Minibinder design against an Acinetobacter AraC family protein

The target was an AraC family helix-turn-helix regulatory protein from the Acinetobacter calcoaceticus/baumannii complex, possibly a single domain of it.

Target sequence: MHYPNITKKICEQFIVHQIRDGNEIQHQPISKHSKKLDLPIQEVLRLMENNINEPLKISEIAQHVKLQSRTLERLFKIHLQISPKEYYLKLRLTHAQNLLKQSTLSISNIALACGFCNVSSFTKAYKAFFNYSPKFERNILDFAH

Starting binder sequence: SDPILERALEEYKERQRRISEAIAKVMEVYDREVAEYGTVNTPRAVRLAQILSAMLSEEVAINRIIVAIEEVLAQ

Predicted complex (target, then binder):
């Protein structure tokens, strides 16, 4: 999912025309002209949510929202107090938990659906985050019957 | 080529380097405050975070201008 490209292209062309006309954006803070573009954290969150099964690298996410990776890391640190990589992993594991609770998919298929390359890495990450294994999560529902 | 846009590009890249260096210095002060008190919620840490947020907004704006110029020059 992308920003509305037409609106961004119009804003970018306006900036370039101001520069070419000798009306550089130097009498106002540059951030004043970009307030309609917002800090892109929400854009990044939507991109992550739409790419659970094939996770993007943080560098690819930064490229999609037209930021340096360093800037993206700093934005997450200041606004969310968590790295983008850790947030994305948390999001994927939360999706995996929902699938474990709400479907009959195998643990292997859930790991794949949440972008893990194998069950071992999925199980380790899941247990590190939730303090119990995916198998235990599944068996809680079975045990309650 | 477009010598007006090329000069503007060089200027905006220099501004980006300067703001990025300034952010790094303020981030060091912020990191020391958070490490010393174990929280992001001291009055000084909150003020530093607000300053950093404004500086990051400026860096984002500068980067957007750089990308716009580069896209036109690549045509």
């Amino acid at each position: 999912m992308h920003y509305p490209n037409i609106t961004k292209k119009i804003c970018e062309q306006f900036i370039v025309h101001q520069i070419r006309d000798g009306n550089e954006i130097q009498h106002q803070p540059i951030s004043k002209h970009s307030k309609k573009l917002d800090l892109p954290i929400q854009e990044v969150l939507r991109l992550m949510e739409n790419n659970i099964n094939e996770p993007l690298k943080i560098s690819e996410i930064a490229q999609h929202v037209k930021l340096q990776s360093r800037t993206l890391e700093r934005l997450f640190k200041i606004h969310l107090q968590i790295s983008p990589k850790e947030y994305y992993l948390k999001l994927r594991l939360t999706h995996a938990q929902n699938l474990l609770k709400q479907s009959t998919l195998s643990i292997s298929n859930i790991a794949l659906a949440c972008g893990f390359c194998n069950v071992s890495s999925f199980t380790k990450a899941y247990k590190a985050f939730f303090n119990y294994s995916p198998k235990f999560e599944r068996n809680i529902l079975d045990f309650a019957h | 080529s477009d010598p007006i846009l090329e000069r503007a590009l060089e200027e905006y890249k220099e501004r980006q380097r300067r703001i990025s260096e300034a952010i790094a210095k303020v981030m060091e002060v912020y990191d020391r405050e958070v490490a010393e008190y174990g929280t992001v919620n001291t009055p000084r840490a909150v003020r530093l975070a607000q300053i950093l947020s404004a500086m990051l907004s400026e860096e984002v704006a500068i980067n957007r201008i750089i990308v716009a110029i580069e896209e036109v020059l690549a045509q």

All structures and effects described here came from computation, and none was measured in an experiment.

1. The first round paired L56Y and I65V in the binder's second helix. Leu56 had packed against target Arg74, Leu75 and Ile78, and Ile65 against target Ile15 and Ile25. The variant ranked far worse than the starting design, which remained the baseline. No reliable binding pose emerged. Tyrosine may have been too bulky for the leucine's site, or valine too short to preserve the packing at 65.

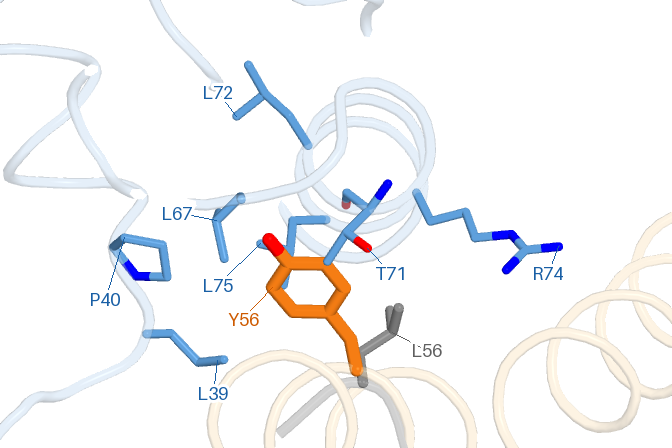
L56Y overlaid on the baseline pose near target Leu67, Thr71, Arg74 and Leu75, with the old side chain in gray, the new one in orange and target residues in blue. Throughout, dashed lines are the polar contacts of just the one model drawn; the discussion ignores those that don't recur across predictions.

2. D31Q replaced an aspartate in the binder's first helix that formed a salt bridge with target Lys77. Predicted binding was much weaker, and the baseline stood. The model could not place the variant with confidence. Glutamine is longer and uncharged, so losing a short, charged partner for the lysine was a plausible cause.

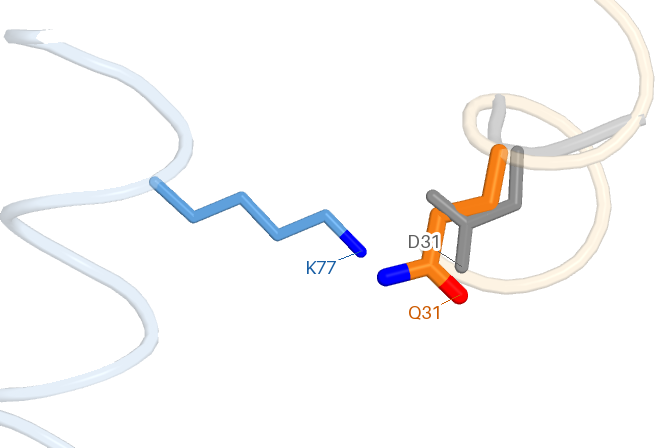
D31Q overlaid on the baseline pose beside target Lys77.

3. D31M put methionine in place of the same binder aspartate, the partner of target Lys77. This replacement was expected to reduce affinity sharply and was dropped. Its pose was uncertain too. Methionine offers a lysine neither a negative charge nor a good hydrogen bond, which suggested that this site needed a polar group.

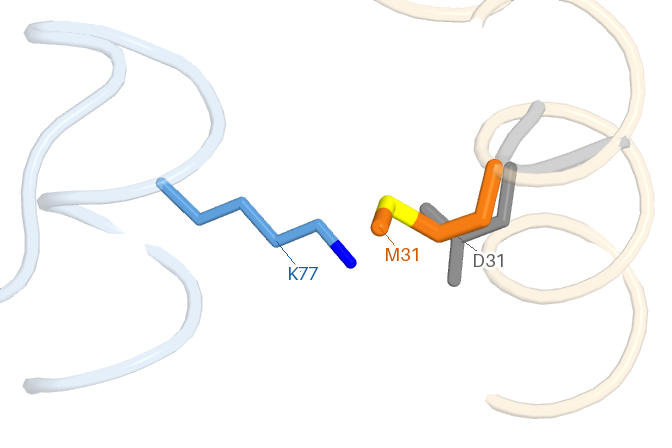
D31M overlaid on the baseline pose next to target Lys77.

4. This round combined D2N, D31S and N63F. Asp2, in a loop at the binder's start, had a salt bridge with target Arg20, and Asp31 had its bridge with Lys77. Asn63, in the second helix, hydrogen-bonded to the backbone of target Lys66. The variant ranked about level with the baseline and was not adopted. Asn2 had no lasting contact, Ser31 hydrogen-bonded to target Lys77, and Phe63 lay against the target loop of Lys66, Leu67 and Gln68. The pose shifted: binder Val40, Gln50 and Met55 reached target Gln81, Ile30 and Phe14 respectively, while binder Leu5 left target Val16, Ile19 and Arg20. Gains and losses may have cancelled, but a charge at 31 was evidently dispensable in this combination.

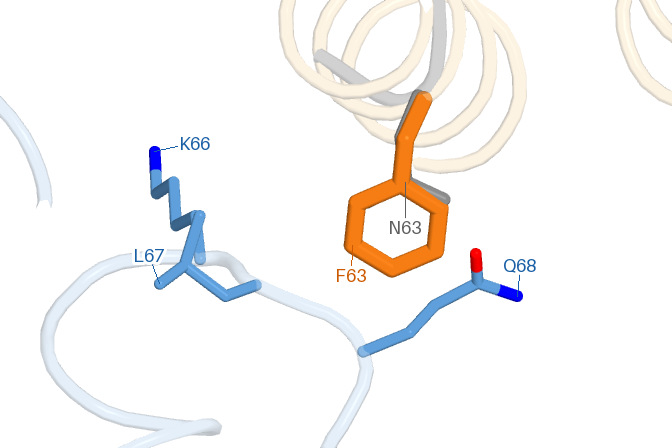
N63F with target Lys66, Leu67 and Gln68, the old binder overlaid on the new pose.

5. L56I, E58R and A61G all fell in the binder's second helix. Leu56 had rested on target Arg74, Leu75 and Ile78. Glu58 and Ala61 both packed against target Ile30, and Glu58 also hydrogen-bonded to the backbone of target Ser31. The variant scored far below the baseline and was discarded, with no dependable pose. Altered branching at 56, a reversed charge at 58 and a helix-loosening glycine could each have contributed.

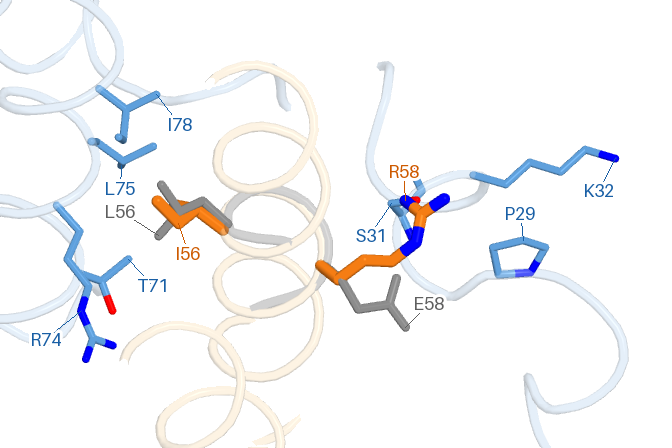
L56I and E58R overlaid on the baseline pose near target Ser31, Lys32, Arg74, Leu75 and Ile78.

6. E58D and E59F changed two adjacent binder glutamates. Glu58 had contacted target Ile30 and Ser31, while Glu59 made a hydrogen bond to target Thr71 and a salt bridge with Arg74. The pair was predicted to diminish binding greatly and was not kept. The binder's placement became uncertain. Phenylalanine could supply neither polar interaction of Glu59, although the shorter reach of Asp58 may also have mattered.

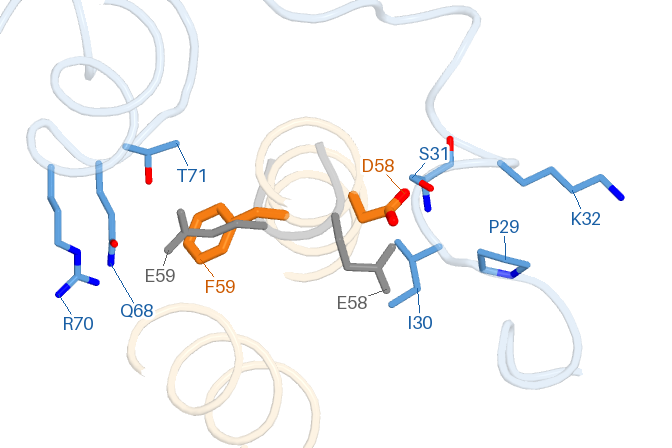
E58D and E59F overlaid on the baseline pose near target Ile30, Ser31, Arg70 and Thr71.

7. E59F was next combined with E58Q and V60I. Binder Glu58 had touched target Ile30 and Ser31, Glu59 had engaged Thr71 and Arg74, and Val60 had packed on Leu67. Predicted binding was far weaker, leaving the baseline unchanged. No convincing complex was obtained. The phenylalanine shared with round 6 was a natural suspect, but both rounds also altered Glu58.

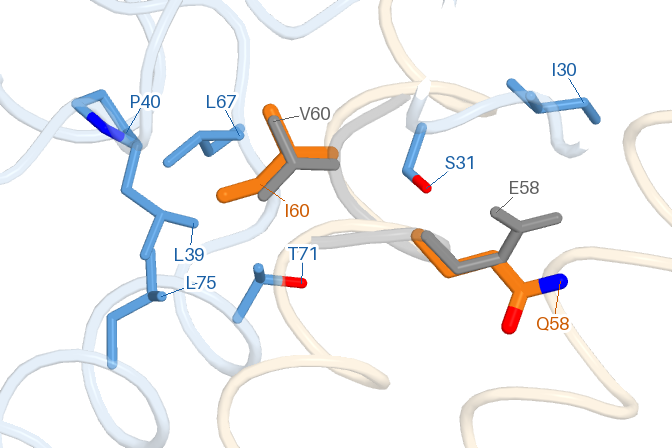
V60I and E58Q overlaid on the baseline pose near target Ile30, Ser31 and Leu67.

8. L52F enlarged a leucine in the binder's second helix that packed against target Ile78. It ranked much worse and was set aside. The variant had no well-defined pose. Since both side chains are hydrophobic, size or shape was the likelier problem, with a rigid ring perhaps fitting poorly where leucine had sat.

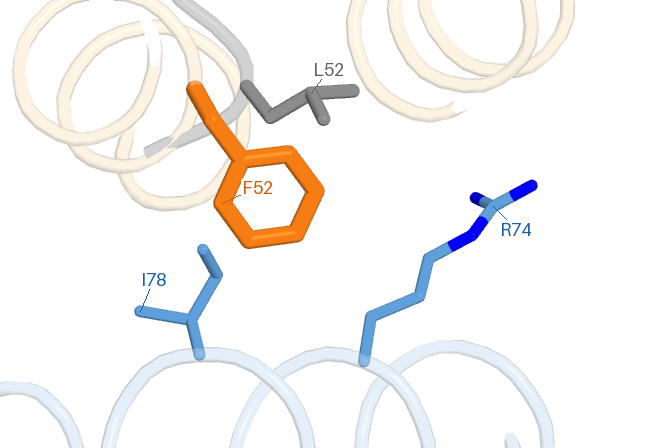
L52F beside target Arg74 and Ile78.

9. D31W and A68F introduced an aromatic residue into each of the binder's two interface helices. Asp31 had paired with target Lys77, and Ala68 had rested against target Glu12. The replacements were expected to reduce affinity substantially, so the baseline stayed. The model gave no trustworthy pose. Losing the lysine's polar partner matched round 3, though a large ring at 68 might also have crowded the target.

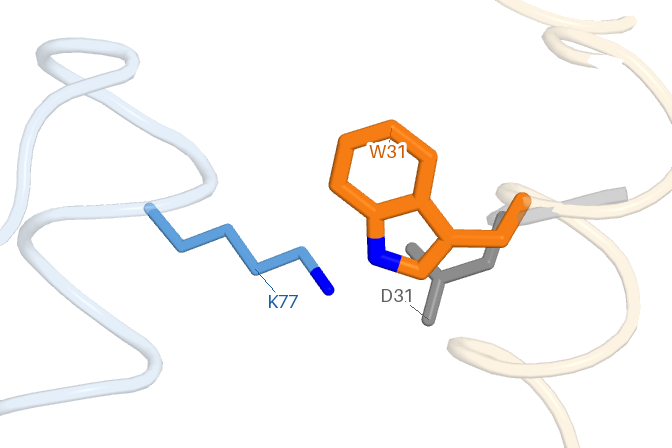
D31W overlaid on the baseline pose beside target Lys77.

10. V60M and V67E replaced two valines in the binder's second helix, which packed on target Leu67 and Lys66 respectively. This variant scored far below the baseline and went no further. Its binding mode was unresolved. A glutamate near a lysine might seem attractive, but compact nonpolar packing may have mattered more at one or both positions.

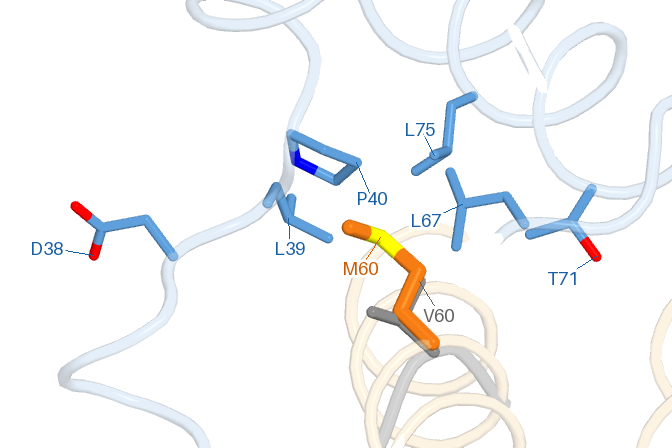
V60M overlaid on the baseline pose near target Leu39, Pro40, Leu67 and Leu75.

11. L52Y and L56Y changed binder leucines one helical turn apart. Both had touched target Ile78, and Leu56 also met Arg74 and Leu75. Binding was predicted to diminish severely, and neither replacement was retained. No pose could be assigned with confidence. As in rounds 1 and 8, aromatic rings seemed poorly suited to this aliphatic patch.

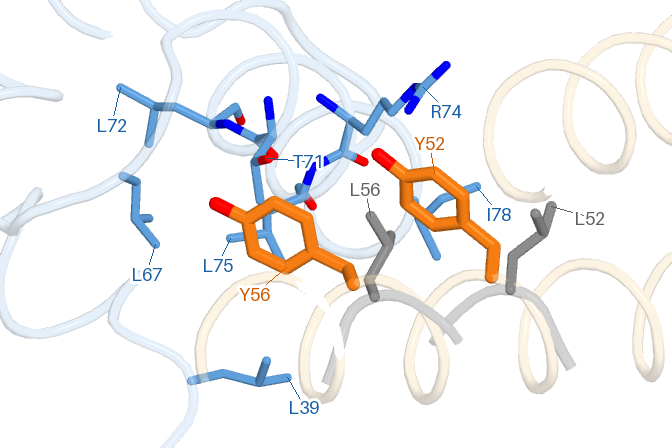
L56Y and L52Y overlaid on the baseline pose near target Thr71, Arg74, Leu75 and Ile78.

12. D31A was tested with A68I. Binder Asp31 had bridged to target Lys77, and binder Ala68 had packed on target Glu12. The pair ranked far worse, and the starting design remained the baseline. The complex could not be modelled reliably. Unlike the serine of round 4, alanine had no side-chain group to hydrogen-bond with the lysine, but added bulk at 68 was another possible cause.

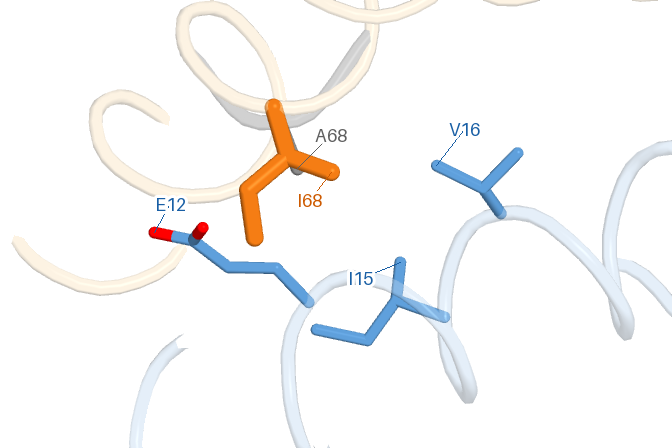
A68I overlaid on the baseline pose near target Glu12, Ile15 and Val16.

13. This round brought together A8L, A49M and E59R. Ala8, in the binder's first helix, only grazed target Ile19, and Ala49, in the second, only grazed Ile78. Glu59 bonded to target Thr71 and Arg74. Predicted binding was much weaker, and all three were dropped. The pose was again uncertain. Arginine at 59 would have put a positive charge near target Arg74, a plausible penalty that could not be separated from the other changes.

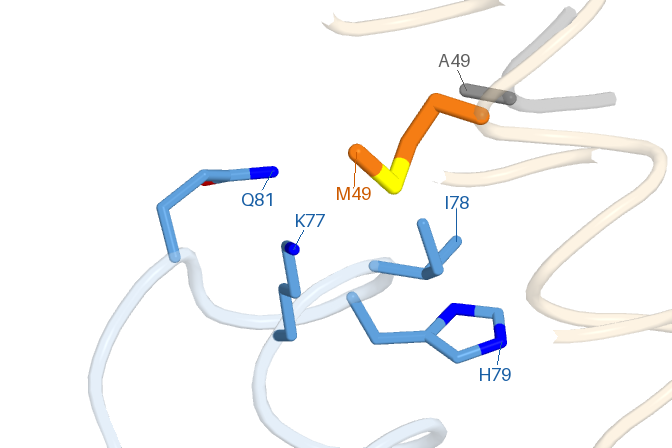
A49M overlaid on the baseline pose near target Lys77, Ile78, His79 and Gln81.

14. I23L exchanged an isoleucine in the binder's first helix, packed against target Arg74, for its isomer. It scored below the baseline and was not kept. Leu23 made only marginal contact with the arginine, and binder Glu58 lost its packing on target Ile30. Isoleucine's branch close to the backbone probably supported the arginine side chain better.

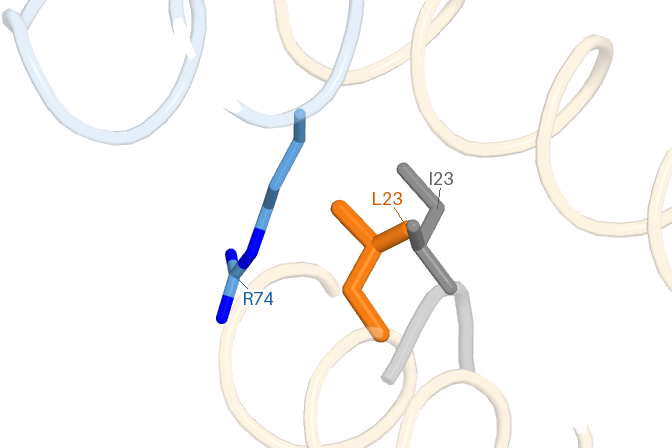
I23L next to target Arg74.

15. L9A and A24S both lay in the binder's first helix. Leu9 had no persistent target contact, and Ala24 just brushed target Arg74. The pair was predicted to boost binding and became the baseline. Ser24 hydrogen-bonded to the arginine, while Ala9 still made no steady contact. The pose shifted, adding packing between binder Glu59 and target Thr71. Binder Asp2 lost its bridge to target Arg20, and binder Leu5 left target Val16 and Ile19. The new hydrogen bond was a plausible benefit, although L9A could have acted indirectly.

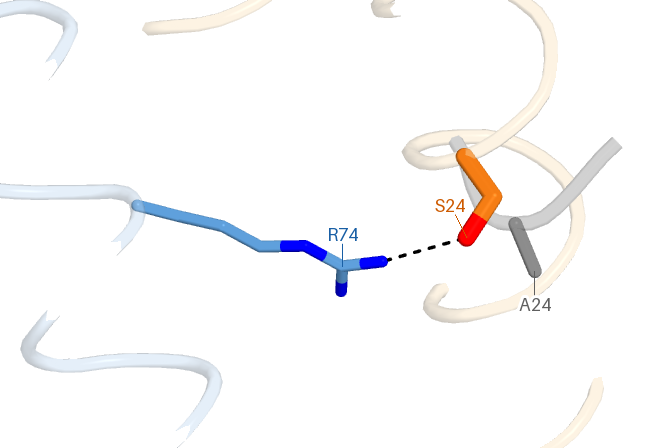
A24S next to target Arg74.

16. Q16F, S24D and M27F were made in the first helix of the new baseline. Gln16 had lightly touched target Gln68, Ser24 hydrogen-bonded to Arg74, and Met27 packed on Arg74, Lys77 and Ile78. Predicted binding was essentially unchanged, so the baseline was retained. Phe16 packed on target Gln68, Asp24 formed salt bridges with Arg70 and Arg74, and Phe27 kept the methionine's partners. However, binder Ser20 lost its hydrogen bond to target Arg74, and packing disappeared between binder Leu56 and target Ile78 and between binder Glu59 and target Thr71. These losses may have offset the new bridges.

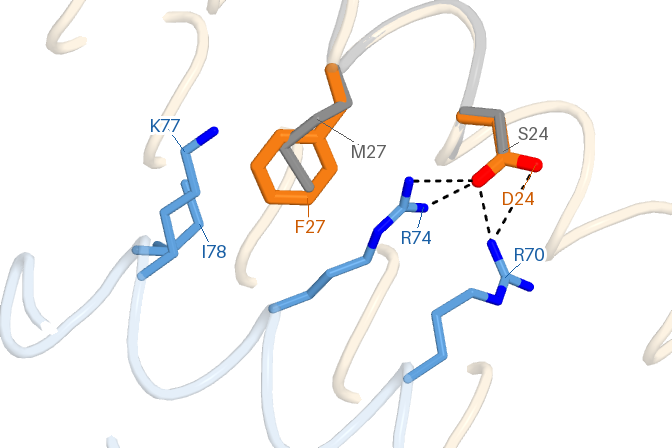
M27F and S24D with target Arg70, Arg74, Lys77 and Ile78, the old binder overlaid on the new pose.

17. N63Y replaced the binder asparagine that hydrogen-bonded to the backbone of target Lys66. It was expected to enhance affinity and was carried forward. Tyr63 packed across target Lys66, Leu67 and Gln68, as phenylalanine had in round 4. Binder Arg64 now hydrogen-bonded to the Lys66 backbone, and binder Gln16 to target Gln68. The ring probably helped by covering more of this loop while its neighbor supplied the backbone bond.

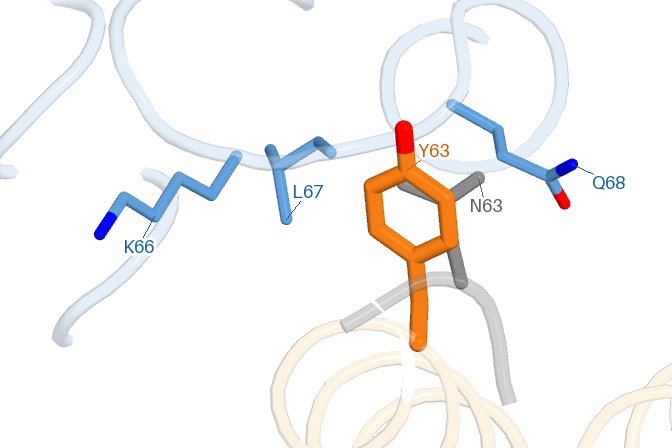
N63Y with target Lys66, Leu67 and Gln68.

18. M27Q and L52Y altered one residue in each of the binder's interface helices. Met27 had packed on target Arg74, Lys77 and Ile78, and Leu52 on Ile78. The variant ranked far worse than the baseline and was discarded. In a shifted pose, Gln27 hydrogen-bonded to target Arg74, Tyr52 lay against Arg74 and Ile78, and binder Ala49 gained packing on Ile78. These contacts apparently did not make up for the methionine's broad nonpolar packing, or else a ring at 52 was again a poor fit.

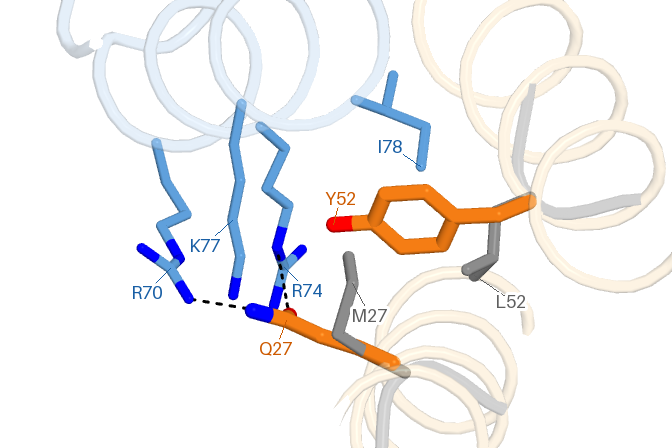
M27Q and L52Y with target Arg70, Arg74, Lys77 and Ile78, the old binder overlaid on the new pose.

19. Q16D, S20N and A49R were introduced together. Binder Gln16 had hydrogen-bonded to target Gln68, and Ser20, also in the first helix, to Arg70 and Arg74. Ala49 had only slight contact with target Ile78. The variant scored above the baseline and replaced it. Asp16 kept the bond to target Gln68, while Asn20 hydrogen-bonded to Gln68 and Arg74 and packed on Arg70. Arg49 lay against target Ile78, presumably through its long aliphatic stem. Both the wider polar network and the added packing may have helped, but no replacement was tested alone.

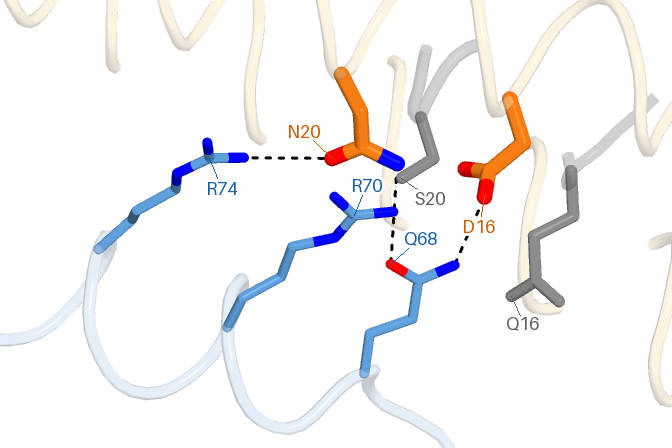
S20N and Q16D with target Gln68, Arg70 and Arg74.

The best design overall came from round 19 and carried L9A, Q16D, S20N, A24S, A49R and N63Y. It ranked far better than the starting design, and its interface was predicted with confidence.

Final binder sequence: SDPILERAAEEYKERDRRINEAISKVMEVYDREVAEYGTVNTPRAVRLRQILSAMLSEEVAIYRIIVAIEEVLAQ

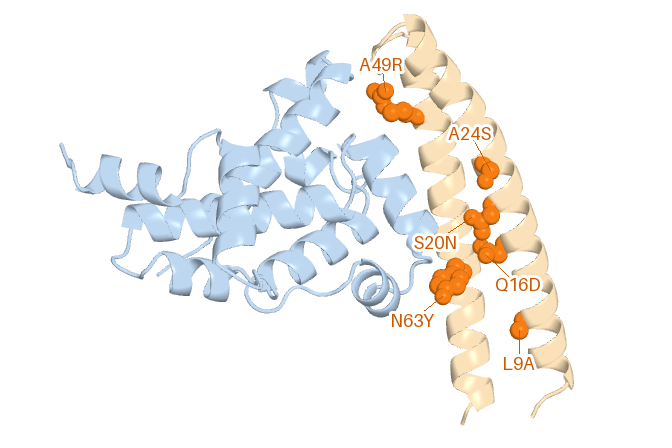
The final complex, with the target in pale blue, the binder in pale orange and side chains that differ from the start as orange spheres.

The predictions favored a binder centered on the target's Lys66 to Gln68 loop and the following helix, from Arg70 to His79. The starting contacts with target residues from Glu12 to Ser31 were absent from the final interface. Around target Arg74, Leu75 and Ile78, the favored design kept nonpolar packing from binder Ile23, Met27, Leu52 and Leu56, joined by the long side chain of Arg49. Along the target loop, it had an aromatic ring at binder position 63, flanked by compact Val60 and Val67.

Polar partners surrounded this packing. Binder Asp16, Asn20, Ser24 and Glu59 supplied hydrogen bonds among target Gln68, Thr71 and Arg74, and binder Ser53 bonded to target His79. Binder Asp31, Arg64 and Glu71 formed salt bridges with target Lys77, Glu43 and Lys66 respectively. Position 31 appeared to need a short polar side chain, with serine tolerated in one combination.

The clearest replacements to avoid, each predicted to weaken binding on its own, were glutamine or methionine at 31, phenylalanine at 52 and leucine at 23. The predictions also disfavored tyrosine at 52 or 56, phenylalanine or arginine at 59 and glutamine at 27, although these were tested only alongside other replacements.